Researcher: How does a minibinder cover a helical surface where leucines and aromatic rings lie among charged side chains? The target is a putative invertase inhibitor from Tripterygium wilfordii.

Target sequence: MADVLEDCRGIYVVMRDDLSNALSDFKSTHDYKKLGGDLIYVPRAPTYCEDWYKEAAGTESPLAKEDKLFLQLALIAIAFTNMAKGT

Starting binder: SKKEVKISDEILIEGLEILLEEINEFVSDDSKSKLSKEEARDKVYNSKDKKAKKYPKIPENVQEVLAENPDGTTAKDMIELLRKNWDLIDN

Backbone model:
């Protein structure tokens, strides 16, 4: 159980690094299409963590609150990207 | 007439910074993951997992929820509004 949760943290480390790079690139390019393409993968991290823990333990994840927060923020960021793009 | 909410690049950037800050606080420096960075990337970017389609879709009515949002509202305010009304916009 603890190993699954630490592996989830490892996945979030990758997403943090990739998100940081995507943000830095957007600040210089304002390329909405590229940012959107980077962001569509971010919701996968909380989704995998919830599914992975449930498969291993059969119960709700101890990270359910964090996973929900990150999922909602990621989906909002994708919506913001579309709204900033304008069309 | 239609009323469309347009987000400035600054609001978008602030929203991304909020997401990044929350993840950064969560991960800390002491990961004990058995996954290599390569394995973690594979799970995110190369997954053919059908479960990926189970996460909530972007609500179609985000524009409607934000349409009453006054000019000058911060990304944090917009995020709080959307999260407070998530069940209403997640139809």
């Amino acid at each position: 159980m603890a190993d699954v949760l630490e592996d989830c943290r490892g996945i979030y480390v990758v997403m943090r690094d990739d998100l940081s790079n995507a943000l830095s690139d957007f600040k210089s390019t304002h390329d909405y299409k590229k940012l959107g393409g980077d962001l569509i993968y971010v919701p996968r991290a909380p989704t995998y963590c919830e599914d992975w823990y449930k498969e291993a333990a059969g119960t709700e994840s101890p990270l359910a609150k964090e996973d929900k927060l990150f999922l909602q923020l990621a989906l909002i960021a994708i919506a913001f990207t579309n709204m900033a793009k304008g069309t | 007439s239609k009323k469309e909410v347009k987000i400035s690049d600054e609001i978008l950037i602030e929203g991304l910074e909020i997401l990044l800050e929350e993840i950064n606080e969560f991960v800390s420096d002491d990961s004990k993951s058995k996954l290599s960075k390569e394995e973690a990337r594979d799970k995110v970017y190369n997954s053919k997992d059908k479960k990926a389609k189970k996460y909530p879709k972007i609500p179609e009515n985000v524009q409607e929820v934000l349409a009453e949002n006054p000019d000058g509202t911060t990304a944090k305010d917009m995020i709080e509004l959307l999260r407070k009304n998530w069940d209403l916009i997640d139809n």

Modeller: It has to bury the greasy patches while leaving the charges a partner or access to water. The structures and outcomes I describe are computed predictions, unverified by measurement.

Researcher: Each step changes the binder and is compared with the template, the best design so far. What does Asp9Glu do in helix 1?

Modeller: Predicted affinity is about the same. Glutamate keeps aspartate's hydrogen bonds to target His30 and Tyr32, so the longer acid seems able to do the same job.

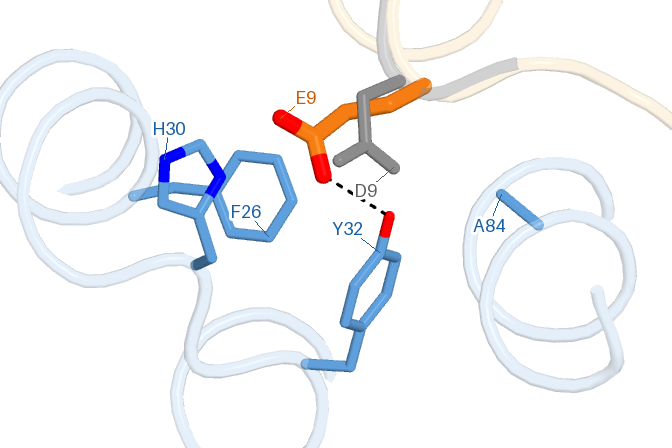
Asp9Glu, with the old side chain gray, the new one orange, and target Phe26, His30, Tyr32 and Ala84 blue. Each close-up shows one of several predicted models, with close polar atoms joined by dashes; the text follows the consensus of the predictions, so the two can differ.

Researcher: And Leu20Phe, further along that helix?

Modeller: The modelled interface is about as good. The ring lies against target Arg16, Leu19 and Ser20, as leucine does, so its bulk finds no new partner.

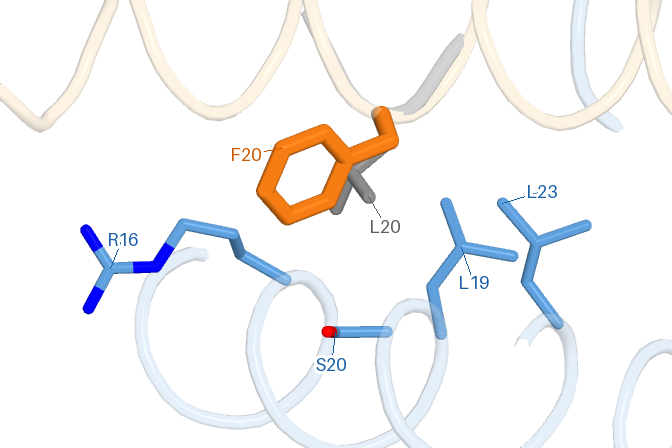
Leu20Phe beside target Arg16, Leu19 and Ser20.

Researcher: Arg41Ile, in helix 2?

Modeller: Predicted binding hardly moves. Isoleucine keeps the contact with target Val14 but gives up the salt bridge to Asp18, which suggests that this charge pair is dispensable.

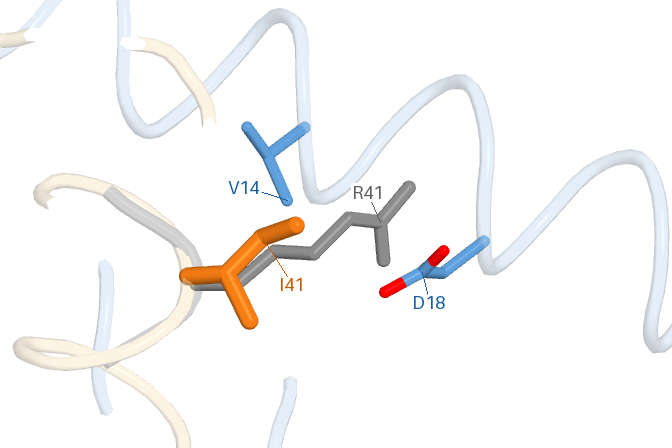
Arg41Ile with target Val14 and Asp18.

Researcher: What about Leu16Phe+Val44Gln, in helices 1 and 2?

Modeller: That is a poorer predicted binder. The ring adds target Leu19 and Ala77 to leucine's contacts, but binder Ile11 and Leu12 lose some packing. Glutamine leaves target Met15 and hydrogen-bonds to the backbone of Tyr41. Either crowding or lost nonpolar contact could be responsible.

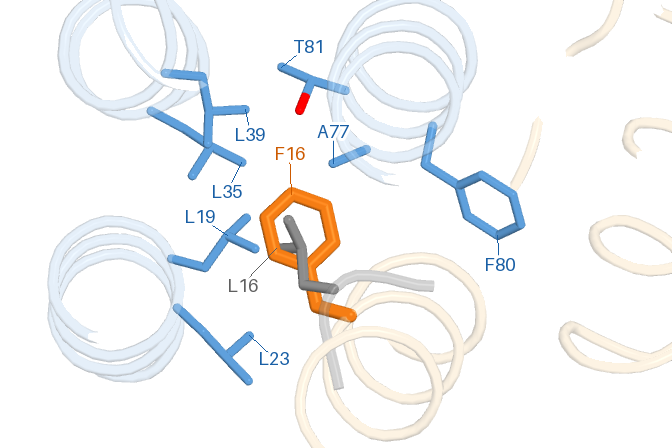
Leu16Phe among target Leu19, Leu23, Leu35, Leu39 and Ala77.

Researcher: Tyr45Gln, in helix 2?

Modeller: Predicted affinity holds level. Glutamine still rests on target Tyr41, and losing tyrosine's hydrogen bond to target Asp18 has little apparent cost.

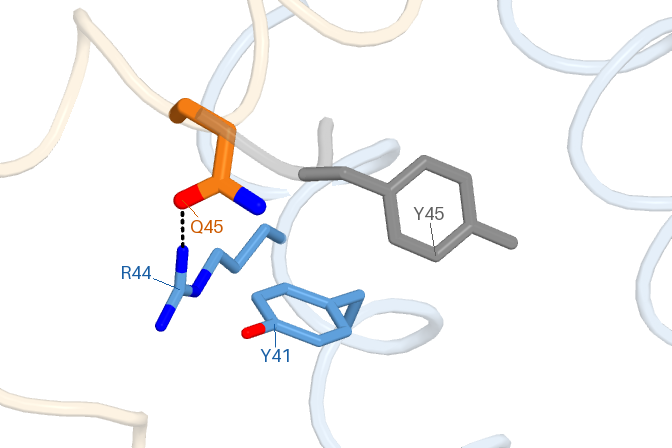
Tyr45Gln near target Tyr41 and Arg44, with the old binder laid onto the new pose.

Researcher: Asp9Leu+Lys51His, in helix 1 and a loop?

Modeller: The pair is predicted to bind worse. Leucine cannot make aspartate's hydrogen bonds and, in a shifted pose, meets target Leu23 and Leu35. Binder Ile7 loses its packing too. Histidine hydrogen-bonds to target Arg44, whereas lysine has no steady partner.

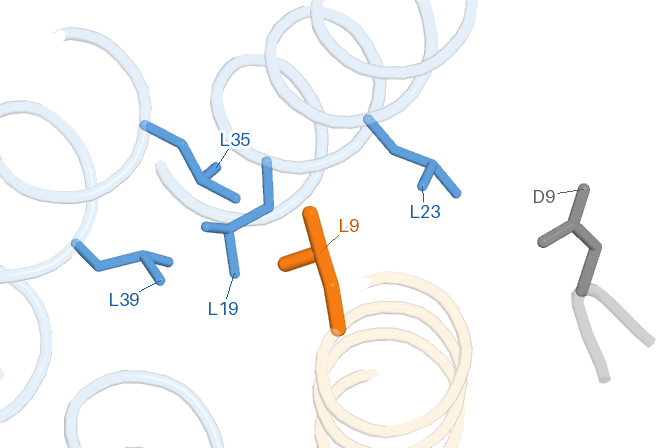
Asp9Leu near target Leu19, Leu23, Leu35 and Leu39, with the old binder overlaid on the new pose.

Researcher: And Asp9Leu alone?

Modeller: Predicted affinity falls sharply. Again the bonds to target His30 and Tyr32 vanish, the pose shifts, and binder Ile7 leaves target Phe80, Met83 and Ala84. Since glutamate is tolerated, an acid here probably holds the helix in register. Lys51His may soften the damage in the previous step.

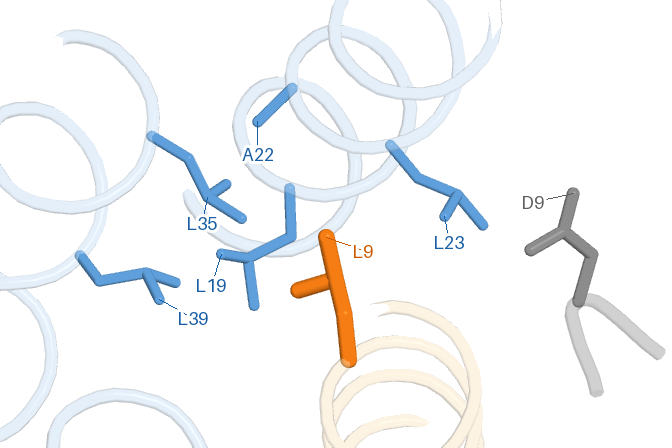
Asp9Leu near target Ala22, Leu23 and Leu35, with the old binder overlaid on the new pose.

Researcher: Glu17Asp+Leu20Thr, both in helix 1?

Modeller: There is little difference in predicted binding. The shorter acid loses the salt bridge to target Lys27, and threonine only grazes leucine's partners. Neither interaction appears essential.

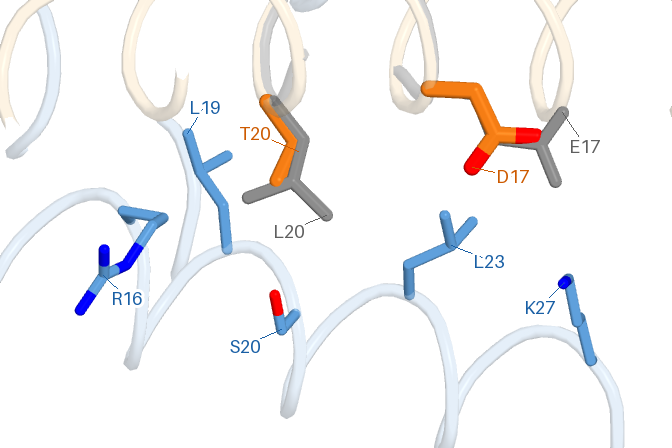
Glu17Asp+Leu20Thr facing target Arg16, Leu19, Ser20, Leu23 and Lys27.

Researcher: Ile79Leu, in helix 4?

Modeller: The modelled interface deteriorates. Both isomers touch target Leu73, Ile76 and Phe80, so the local contacts don't explain it. Elsewhere, binder Leu19 loses target Ala74 and binder Lys43 loses target Tyr48; perhaps the altered branching disturbs how the helices sit.

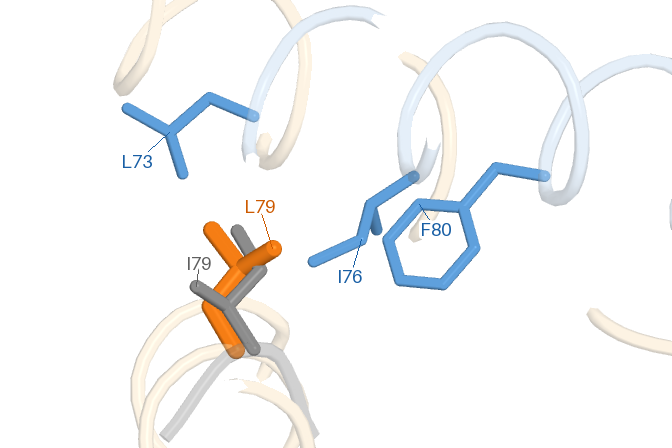
Ile79Leu against target Leu73, Ile76 and Phe80.

Researcher: How does Leu20Tyr fare?

Modeller: It is an equivalent predicted binder. Tyrosine meets the same target Arg16, Leu19 and Ser20. This partly polar patch seems indifferent to the sizes tried.

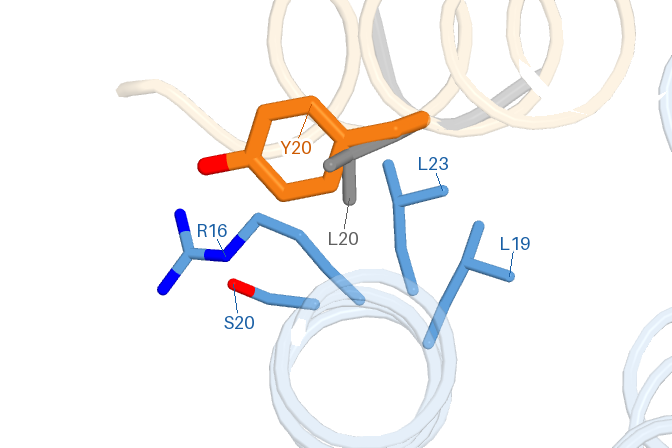
Leu20Tyr beside target Arg16, Leu19 and Ser20.

Researcher: Asp49Phe, in the loop after helix 2?

Modeller: Predicted affinity is essentially unchanged. Phenylalanine removes a like charge near target Asp51 and lies against Thr47, Tyr48 and Asp51, while its backbone bonds to target Arg44. That looks favorable, and the contacts don't explain the lack of gain.

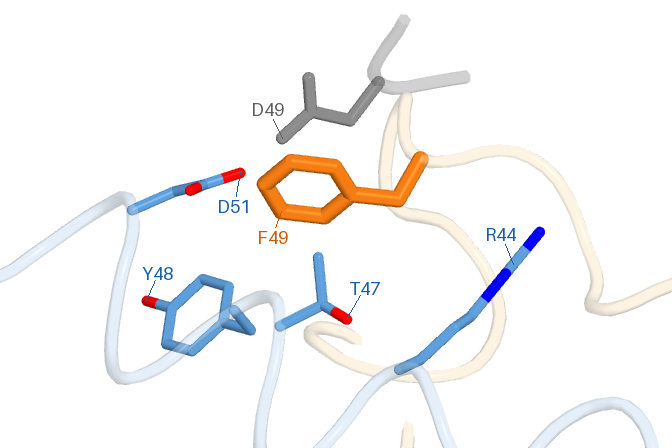
Asp49Phe with target Arg44, Thr47, Tyr48 and Asp51.

Researcher: Ala75Phe, in helix 4?

Modeller: It is predicted to bind worse. Alanine only brushes target Phe80, while the ring presses on Ile76, Ala77 and Phe80. Binder Ile79 loses its own contact with that phenylalanine, so the added bulk may displace existing packing.

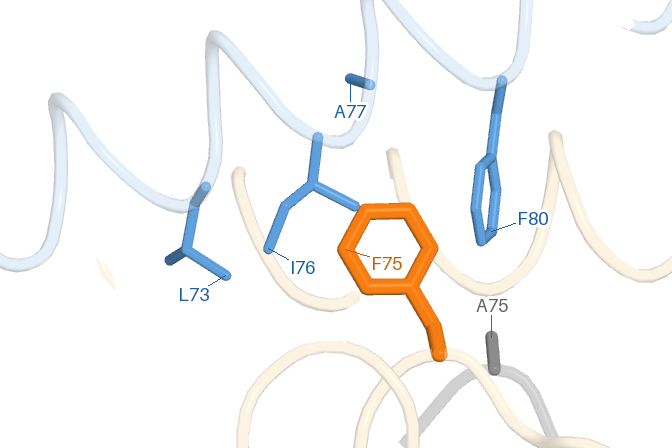
Ala75Phe against target Ile76, Ala77 and Phe80.

Researcher: Val5Met+Glu22Phe, in the opening loop and helix 1?

Modeller: The modelled interface comes out about even. Methionine makes less contact than valine with target Met83. The ring keeps target Leu69, Phe70 and Leu73 and adds Glu66, but binder Phe26 loses some packing and binder Asn24 its bond to target Arg16. Gains and losses may cancel.

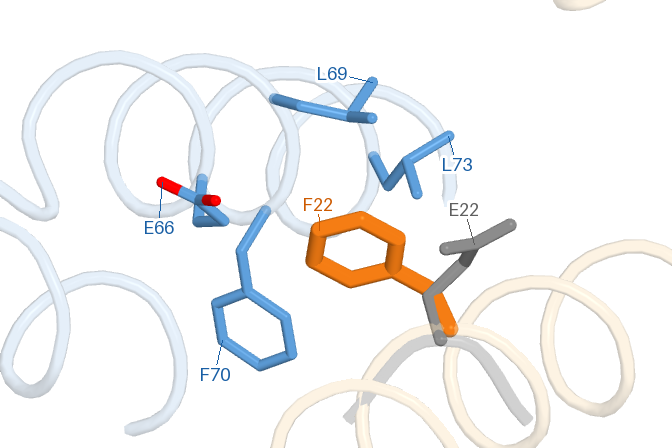
Glu22Phe with target Glu66, Leu69, Phe70 and Leu73.

Researcher: Leu19Lys, in the binder's first helix?

Modeller: Predicted affinity falls. Leucine sits among target Leu19, Leu73 and Ala74; lysine keeps Leu73 and turns to Ile76. These nonpolar residues offer its charge no partner, which probably makes burial costly.

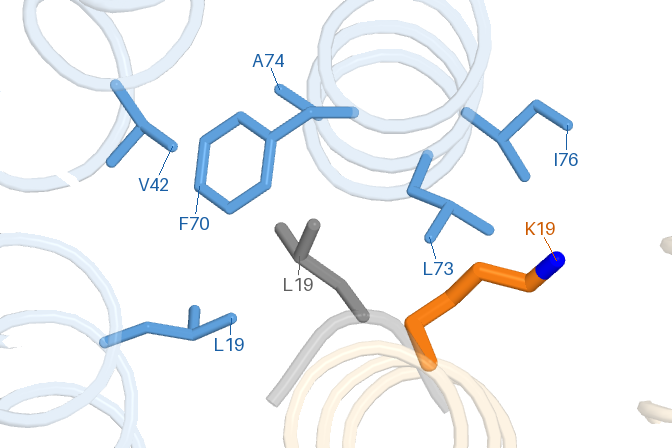
Leu19Lys among target Leu19, Leu73, Ala74 and Ile76.

Researcher: Leu12Phe, earlier in that helix?

Modeller: This is a poorer predicted binder. The ring occupies leucine's pocket, lined by target Phe26, Tyr32, Leu35, Phe80, Thr81 and Ala84, but binder Asp9, Ile11 and Leu16 all lose contacts. The pocket seems already full with leucine.

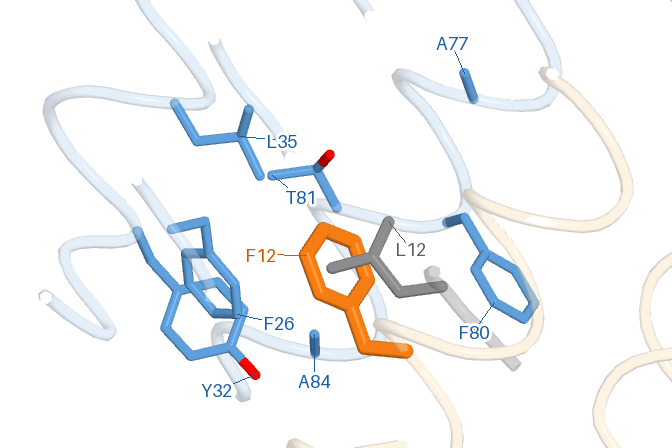
Leu12Phe among target Phe26, Tyr32, Leu35 and Phe80.

Researcher: Ile13Glu+Ile23Tyr, also in helix 1?

Modeller: Predicted affinity rises, and this design replaces the starting binder as the template. Glutamate keeps isoleucine's contacts with target Leu23, Phe26 and Lys27, and may suit that lysine's charge. Tyrosine retains target Tyr12, Arg16 and Phe70 and also reaches Met15, perhaps filling spare room. The changes come together, so neither can take the credit alone.

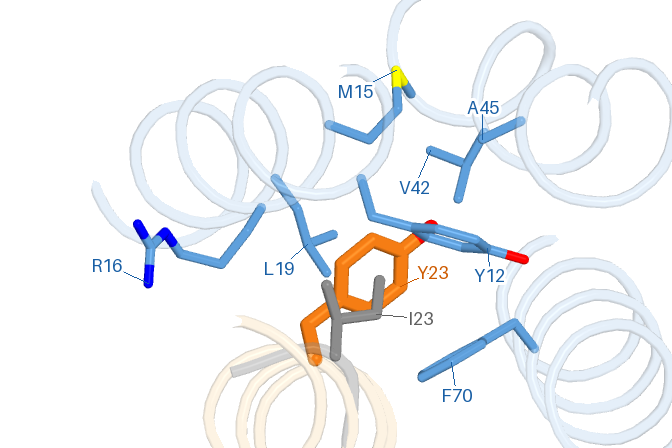
Ile23Tyr among target Tyr12, Met15, Arg16 and Phe70.

Researcher: Pro59Ile, in helix 3?

Modeller: The modelled interface improves, and the change joins the template. Proline touches target Leu75, whereas isoleucine extends across Leu75, Ile78 and Ala79. Covering more nonpolar surface probably helps, and replacing proline may also steady the helix.

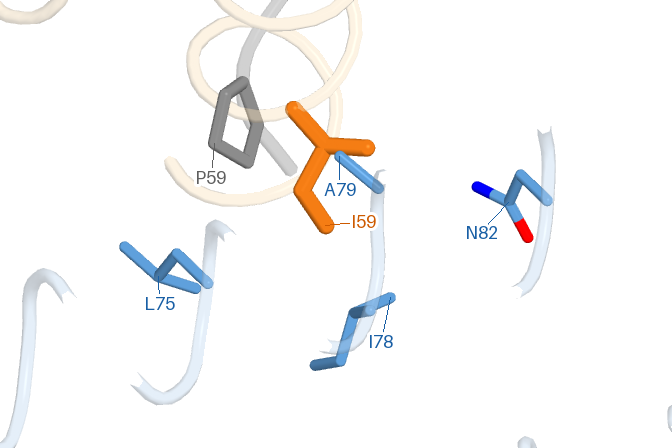
Pro59Ile against target Leu75, Ile78 and Ala79.

Researcher: Leu19Phe+Phe26Gln, back in helix 1?

Modeller: They are predicted to bind worse, so the template stands. The new ring at 19 adds target Ala74 and Ala77. Glutamine, however, keeps only target Phe70, losing packing against Arg9, Tyr12, Leu63 and Glu66 and a backbone hydrogen bond to Arg9. That loss is a plausible cause, though neither change is tried alone.

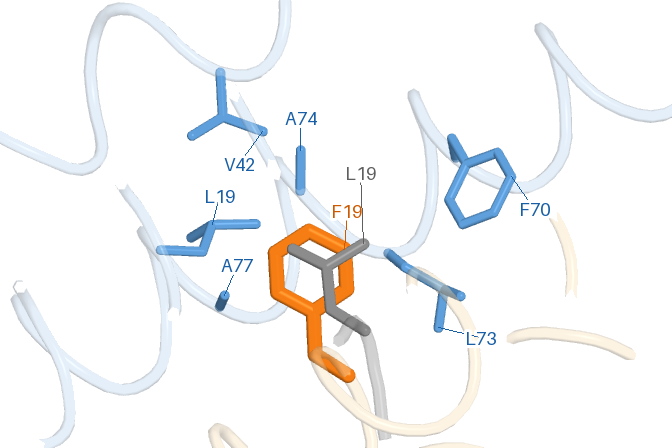
Leu19Phe among target Leu19, Leu73, Ala74 and Ala77.

Researcher: Which design is best overall?

Modeller: The one carrying Ile13Glu+Ile23Tyr+Pro59Ile, a far better predicted binder than the start.

Its sequence: SKKEVKISDEILEEGLEILLEEYNEFVSDDSKSKLSKEEARDKVYNSKDKKAKKYPKIIENVQEVLAENPDGTTAKDMIELLRKNWDLIDN

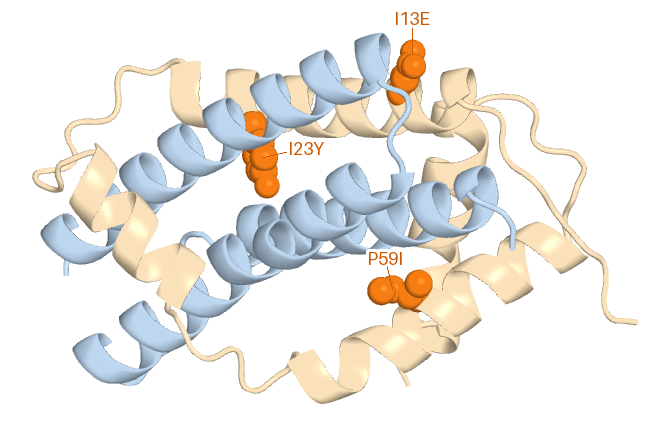
The final complex, target pale blue and binder pale orange, with the side chains from Ile13Glu+Ile23Tyr+Pro59Ile as orange spheres.

Researcher: So what does this target want from a binder?

Modeller: The predictions favor an acid at binder position 9, bonded to target His30 and Tyr32, beside a closely fitted nonpolar core: leucines at binder 12, 16 and 19, isoleucine at 79 and a small residue at 75. They also favor isoleucine at 59, and tyrosine at 23 together with glutamate at 13. Phenylalanine at 26 and valine at 44 look worth keeping, although their evidence, like that for 16, comes from paired changes.

Binder positions 17, 20, 41, 45 and 49 tolerate the changes tried without gaining from them. The predictions argue against trading the acid at 9 for a nonpolar residue, burying a charge at 19, altering the branching at 79, or forcing rings into 12 and 75.